Sequence changes in a minibinder designed against MraZ

The target was MraZ, a bacterial transcriptional regulator. The site was a surface of strands and loops, bordered by helical residues, that mixed charged, polar and nonpolar side chains.

Target sequence, which may represent only one domain of the protein: MFIGRYEASVDPKGRVHLPAKIRDVLMKNFSPPLILTISDRCLSGYPAEQWLKKYEEIEASEYTPSKGDLLRAITENAAECPLKNGRILIPAWLREYAEIGRDVVIVGRIKKIEIWSVERHRRIEAAYDPEKLSKRLRELGF

Starting sequence of the 91-residue minibinder: SPNTKEYYADAQRNVRAVLERQLAAGAKPSPEARRKFARIMELASQIANARSKAEEDRLMQIADEVIDRLEALLKAEGNDAVLAELQRVLQ

Backbone model:
């Protein structure tokens, strides 16, 4: 499972070395390539099988008139990003969408990863209340 | 970058191990292929010890080219098992 928070650097060509723990999980529990997609304020990175399951869930969901356009947009806004020499290439249009510069935060999300600009990730952390999280974790049995 | 340095420290050990295992298994990579293995291990050490991101990036570009040439050479030589193991440890 992907877990944890990792800082990483993006090279001039847009490549980033995956943290060793993330790469190990990808290779042992899933398989490359990663599918990078737009997400709310970041990029989501799914192992290909996990991305396909997500797509199929949407395809099988309640019919709406706009569903076909949504499914098309989903595939158009995704990129296959193979792992090579420990790195993935983040396409320029995805880096532009997520406002990714030279530094990123990679976050494990169990069956996917997220790739954040440092600035956007700090805004979420700054809004974070540690006391409320600690209380909520105890209520959940952590 | 710490992720880069960690990757290449591991890569140095793993590439050496691939070559050693494949030689023990009877593989016969050419002298040129063996020189490229040595070059990759040297580059991995240099990258792991690089003092700046600019030096890291420059050395990584060189390493990428040497790795690509080694893979092509191993394929052309019919050393497919060596190629597959090299690719597995460098992912």

All structures and effects on binding described here were computed, not measured.

In the starting model, binder helix 1 lay against target His17, Pro19 and Ala20. Helix 3 presented Asp64 and Asp68 to target Arg15, Lys84 and Arg87, and the binder's last two residues paired their backbone with that of target Asn85 and Gly86. Each design was made from, and compared with, the best design so far, called the template.

1. Changing binder asparagine 3 to leucine and aspartate 64 to serine was expected to hurt binding greatly. Asn3, in helix 1, had hydrogen-bonded to the backbone of target Glu7, while Asp64 had formed salt bridges with target Arg15 and Arg87 and a hydrogen bond to Asn85. Leucine has no polar side-chain group and serine no charge, so either change could explain why the binder was no longer placed reliably.

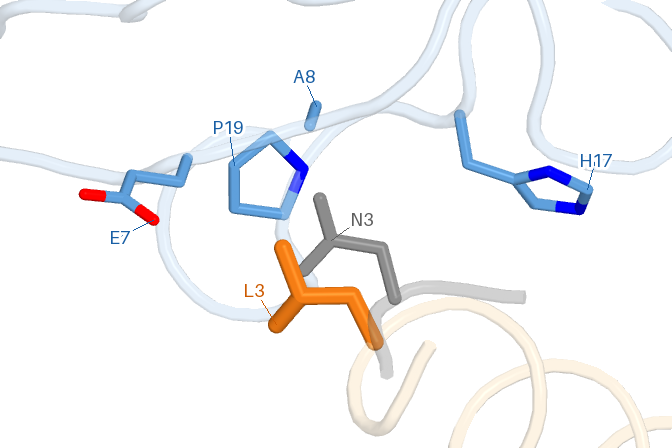
Asparagine 3 to leucine near target Glu7, His17 and Pro19, with the old side chain gray, the new one orange and target residues blue. Here and below, any dashes link polar atoms that lie close in one sampled model; the text follows the consensus of the predictions, so the two can differ.

2. Aspartate 57 to isoleucine and glutamine 61 to arginine, both in binder helix 3, were together expected to hurt severely. Asp57 had only grazed target Asp11 and Pro12, as Gln61 had target Lys13, and the new design found no dependable binding position. Arginine beside a lysine may have caused repulsion, or isoleucine may have suited the polar surroundings poorly.

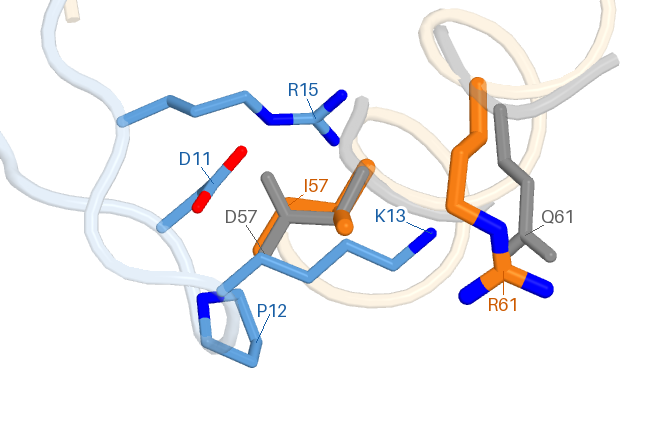
Glutamine 61 to arginine and aspartate 57 to isoleucine, with target Asp11, Pro12, Lys13 and Arg15.

3. Tyrosine 8 became histidine and aspartate 57 became serine, a combination expected to hurt. In helix 1, Tyr8 had lightly touched target His17, Asn85 and Arg87, whereas the smaller His8 reached only His17, and Ser57 made no consistent contact. Binder Thr4 lost its hydrogen bond to His17, which a new one between binder Gln91 and target Arg23 apparently did not offset.

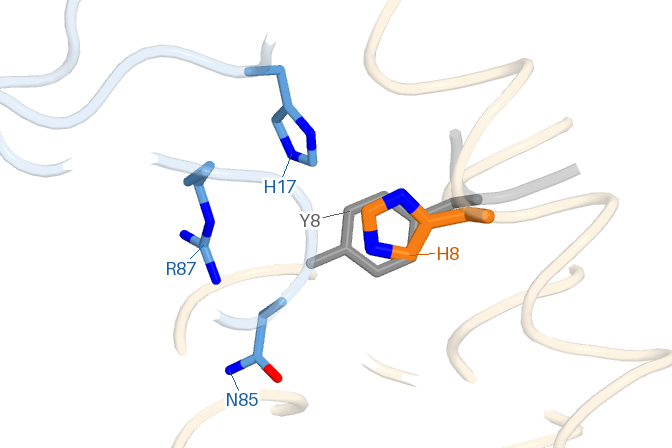
Tyrosine 8 to histidine, with target His17, Asn85 and Arg87.

4. Isoleucine 67 to valine, in helix 3, was expected to hurt badly. Ile67 had only brushed target Asn85, yet removing one methyl group left the complex without a well-defined arrangement. The contacts did not explain so large an effect.

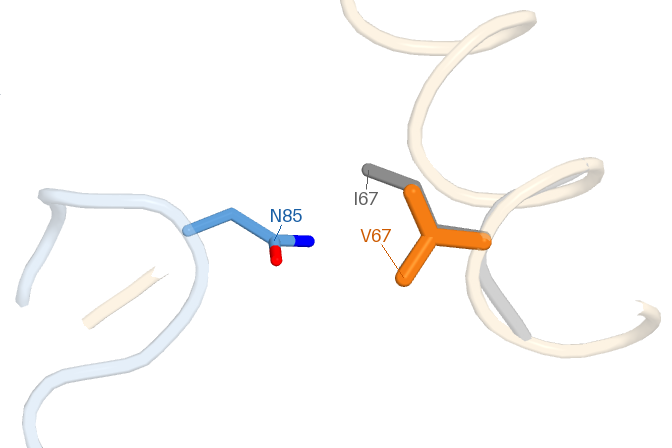
Isoleucine 67 to valine, with target Asn85.

5. Replacing tyrosine 7 with glutamine was expected to hurt greatly. From helix 1, the ring had rested against target His17, Arg23, Asn85 and Gly86, and without it the binder could not be positioned with confidence. A thin, flexible amide probably could not span these separate target segments as the aromatic ring had.

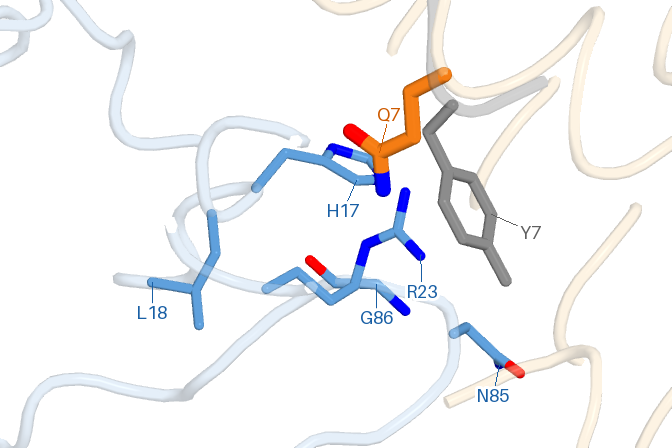
Tyrosine 7 to glutamine, with target His17, Arg23, Asn85 and Gly86.

6. Serine 1 to asparagine was expected neither to help nor to hurt. At the binder's N-terminus, both side chains merely skimmed target Ser9. A backbone hydrogen bond between binder Leu90 and target Gly86 disappeared at no evident cost, and the starting design remained the template.

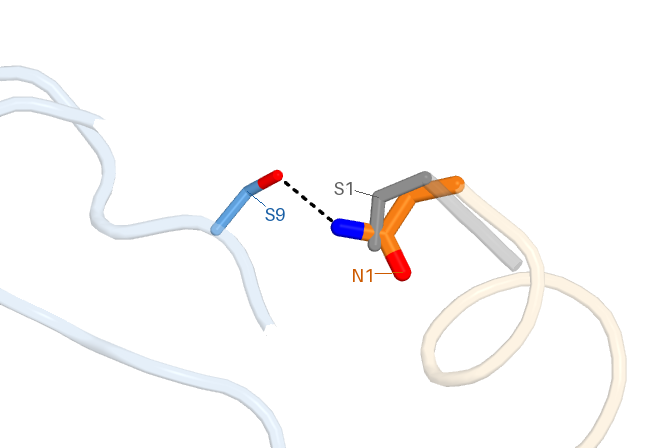
Serine 1 to asparagine, with target Ser9.

7. Tyrosine 8 to tryptophan was expected to help. Where tyrosine had made only glancing contacts, Trp8 hydrogen-bonded to target His17 and lay against both His17 and Asn85. The larger indole, with its NH donor, probably filled this space better. Binder Tyr7 gained a hydrogen bond to the backbone of target Gly86, although Thr4 lost its bond to His17. This design became the template.

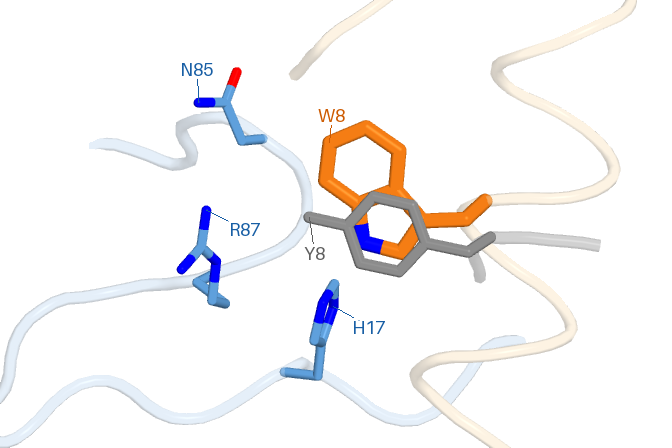
Tyrosine 8 to tryptophan, with target His17, Asn85 and Arg87.

8. When lysine 53 was changed to arginine, little difference was expected. In this template, Lys53 of helix 3 had leaned on target Ser9. Arg53 instead formed a salt bridge with target Asp103 and a hydrogen bond to the backbone of Arg102. The nearby positive charge of Arg102, and lost packing between binder Trp8 and target Asn85, may have cancelled these gains, and lysine was kept.

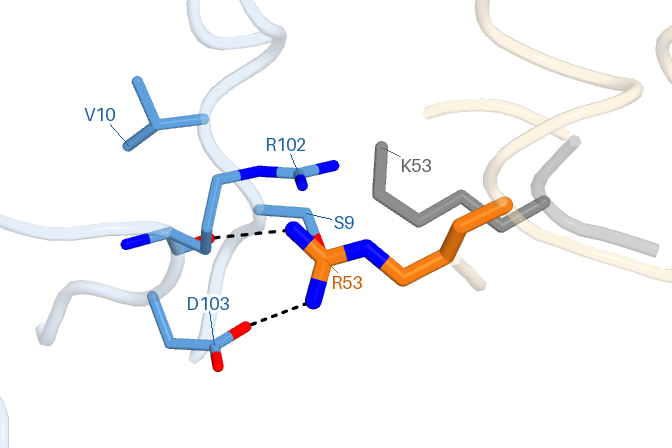
Lysine 53 to arginine, with target Ser9, Val10, Arg102 and Asp103.

9. The change of methionine 60 to proline, within helix 3, was expected to help. Both residues sat against target His17, so the direct contact did not explain the gain. Proline usually strains a helix, and here it may have adjusted how the binder was seated: binder Asn3 now touched His17 and Thr4 regained its hydrogen bond to it, although Lys53 approached target Arg102 and Gln91 left target Leu83. Pro60 was carried forward with Trp8.

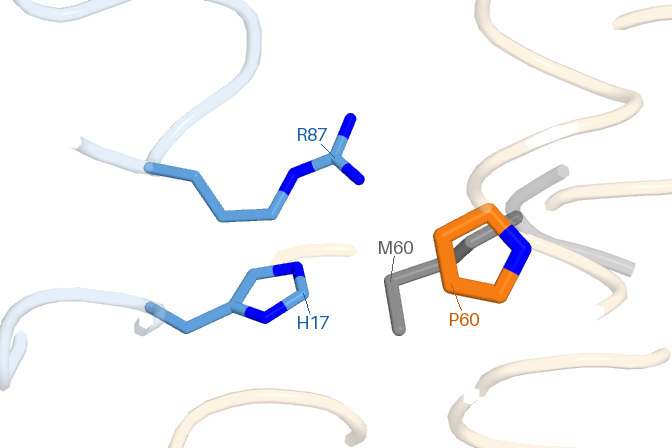
Methionine 60 to proline, with target His17 and Arg87.

10. Aspartate 57 to leucine was expected to hurt severely. In the current template, Asp57 lay against target Asp11 and Pro12 and formed a salt bridge with Arg102. With leucine, no convincing complex emerged, plausibly because a hydrophobic group now faced charged residues with no means of pairing with them.

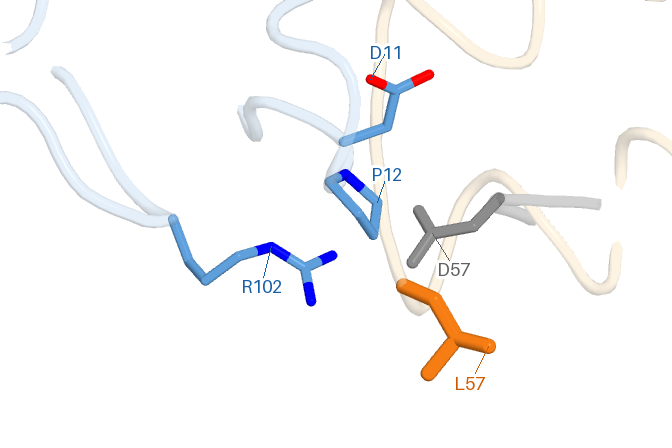
Aspartate 57 to leucine, with target Asp11, Pro12 and Arg102.

11. Aspartate 57 to glutamate, with glutamine 91 to methionine, was expected to leave binding about the same. Glu57 preserved the packing and the salt bridge to target Arg102. At the C-terminus, Met91 kept glutamine's contacts with target Met27 and Gly86 and added Pro32 and Leu83, while binder Lys53 lost a salt bridge to target Asp103. The template stayed as it was.

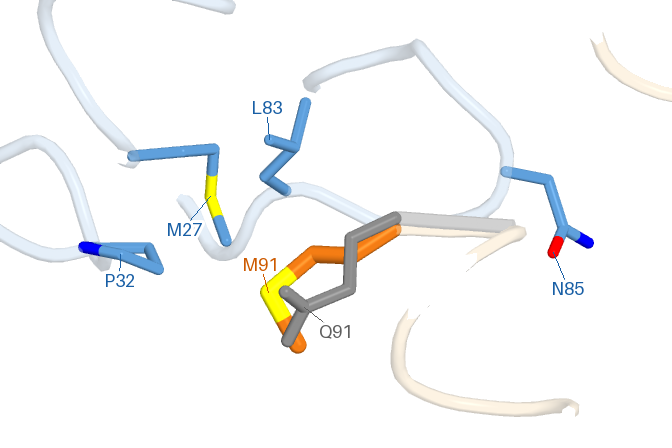
Glutamine 91 to methionine, with target Met27, Pro32, Leu83 and Asn85.

12. For lysine 53 to glutamine plus glutamine 91 to methionine, the expected effect was neutral. Gln53 gave up both the attraction to target Asp103 and the like-charge contact with Arg102, losses that may have balanced. Met91 again reached target Leu83.

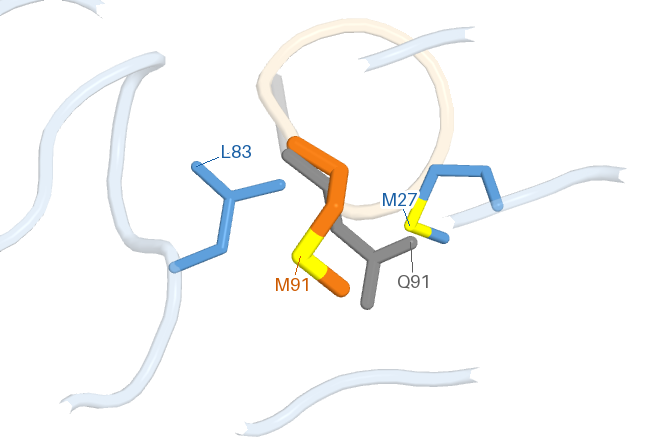
Glutamine 91 to methionine, with target Met27 and Leu83.

13. On its own, glutamine 91 to methionine was expected to make no appreciable difference. Methionine added nonpolar contact with target Leu83 while retaining the packing against Met27 and the backbone hydrogen bond to Gly86. The position probably contributed mainly through what both residues shared.

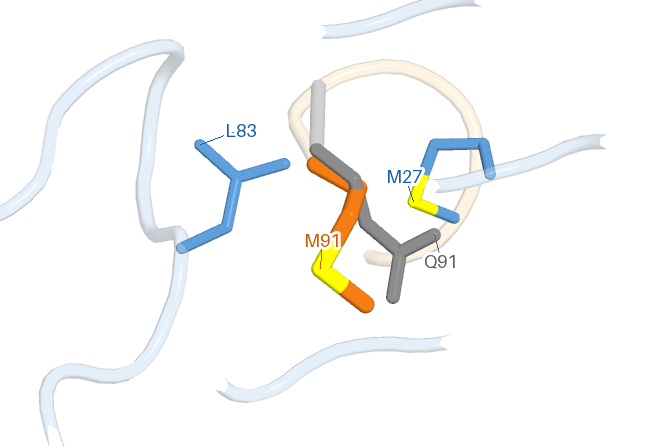
Glutamine 91 to methionine, beside target Met27 and Leu83.

14. Threonine 4 to serine, in helix 1, was expected neither to help nor to hurt. Ser4 stayed against target His17 but no longer hydrogen-bonded to it, suggesting that a small polar residue sufficed even without that bond.

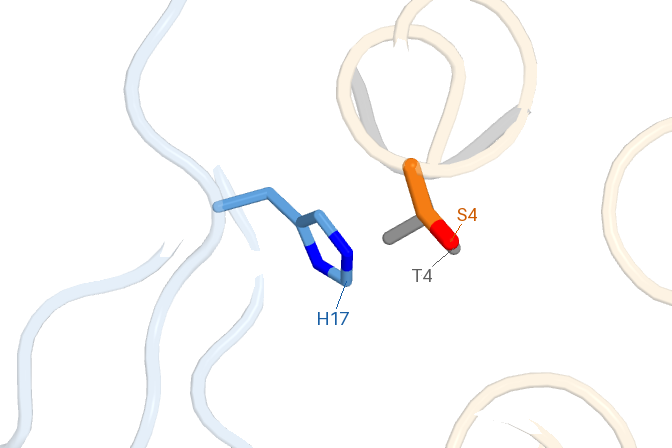
Threonine 4 to serine, with target His17.

15. Converting aspartate 57 to asparagine was expected to hurt. The amide, nearly identical in shape, remained against target Asp11 and Pro12 but lost the salt bridge to Arg102. This pointed to a role for the negative charge itself, with a neutral polar residue less damaging than leucine had been.

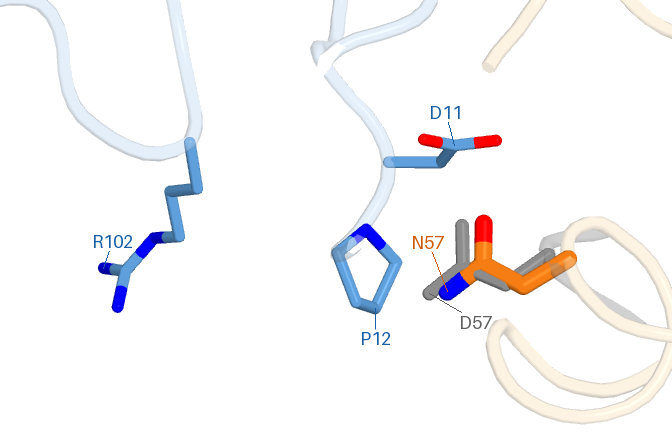
Aspartate 57 to asparagine, with target Asp11, Pro12 and Arg102.

16. Aspartate 57 to glutamate and glutamine 61 to glutamate were jointly expected to hurt greatly. Gln61 had lain along target Lys13 and hydrogen-bonded to it, and the new design had no trustworthy placement. Because Glu57 was tolerated in design 11, suspicion fell on Glu61, although it was not tested alone. The contacts gave no clear reason, since glutamate could in principle have paired with Lys13.

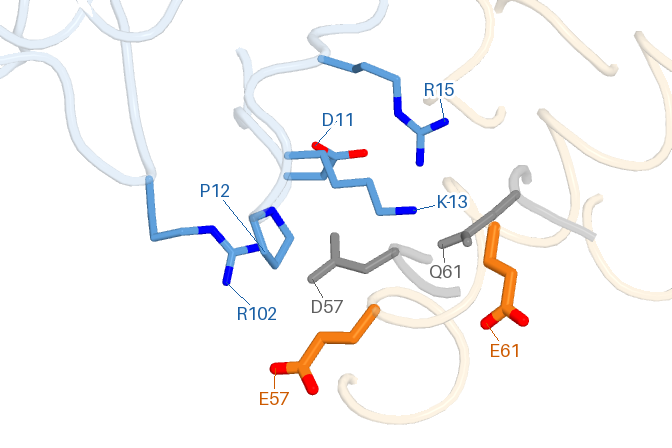
Aspartate 57 and glutamine 61 each changed to glutamate, with target Asp11, Pro12, Lys13, Arg15 and Arg102.

17. Serine 1 to aspartate, combined with aspartate 57 to glutamate, was expected to help. Asp1 settled against target Ser9 and hydrogen-bonded to its backbone, where serine had scarcely made contact. Glu57 maintained the salt bridge to target Arg102, while binder Lys53 lost its own to Asp103. The new N-terminal contact was a plausible source of the gain, but neither change was tested alone. Both entered the template.

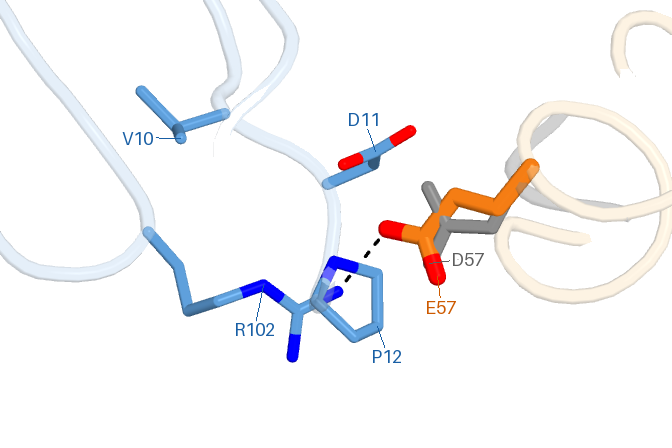
Aspartate 57 to glutamate, with target Val10, Asp11, Pro12 and Arg102.

18. Asparagine 3 became phenylalanine and glutamate 57 became tryptophan, and the pair was expected to hurt badly. The changes removed the groups that had bonded to the backbone of target Glu7 and paired with Arg102, and the binder's position became uncertain. Lost polar contacts or added bulk at either site could have been responsible.

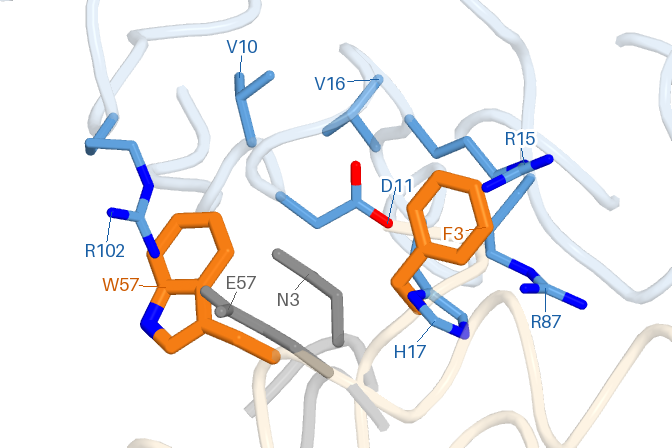
Glutamate 57 to tryptophan and asparagine 3 to phenylalanine, with target Asp11, Arg15, His17, Arg87 and Arg102.

19. Threonine 4 to isoleucine was expected to hurt. Ile4 still touched target His17 but could not hydrogen-bond to it. Since serine had lost that bond without penalty, the larger, nonpolar side chain was the likelier cause. An added hydrogen bond from binder Asp1 to target Ser9 and a restored salt bridge from Lys53 to target Asp103 did not compensate.

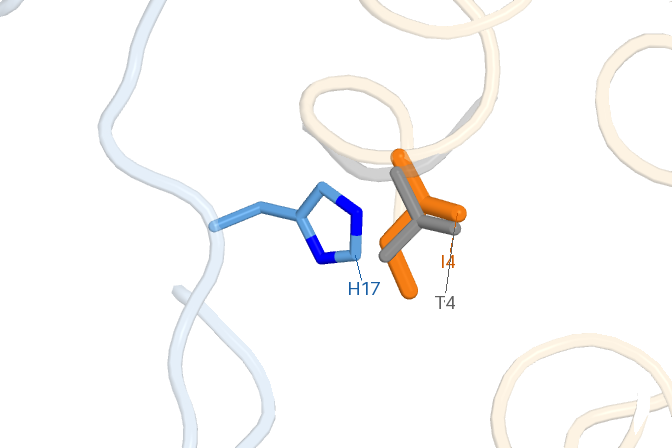
Threonine 4 to isoleucine, with target His17.

The best design overall was design 17, which carried Asp1, Trp8, Glu57 and Pro60. It was predicted to be far better than the starting design, and its interface was modelled with confidence.

Final sequence: DPNTKEYWADAQRNVRAVLERQLAAGAKPSPEARRKFARIMELASQIANARSKAEEERLPQIADEVIDRLEALLKAEGNDAVLAELQRVLQ

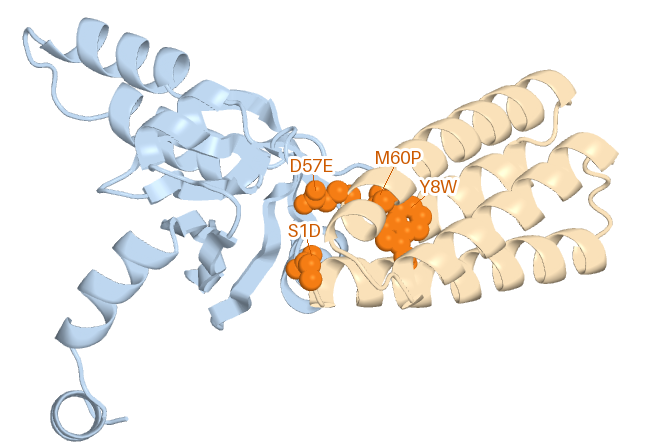
The final complex, with the target pale blue, the binder pale orange and the side chains that differ from the start as orange spheres.

Taken together, the predictions favored aromatic residues against target His17 and Asn85, with tyrosine at binder position 7 and tryptophan at 8, supported by a small hydroxyl-bearing residue at 4 and, in this scaffold, proline at 60. They also favored an acidic residue at 57, facing target Arg102. The best model included hydrogen bonds from Asp1 and Asn3 to the target backbone at Ser9 and Glu7, and from Gln61 to target Lys13. Asp64 and Asp68 paired with target Arg87 and Lys84, and the C-terminal backbone with Asn85 and Gly86, although the separate worth of these polar contacts was not established. Positions 53 and 91 tolerated the alternatives tried. The predictions disfavored removing the ring at 7, neutral and especially hydrophobic residues at 57, isoleucine at 4 and valine at 67. On the weaker evidence of paired changes, they also disfavored hydrophobic residues at 3, either charge at 61 and loss of the acid at 64.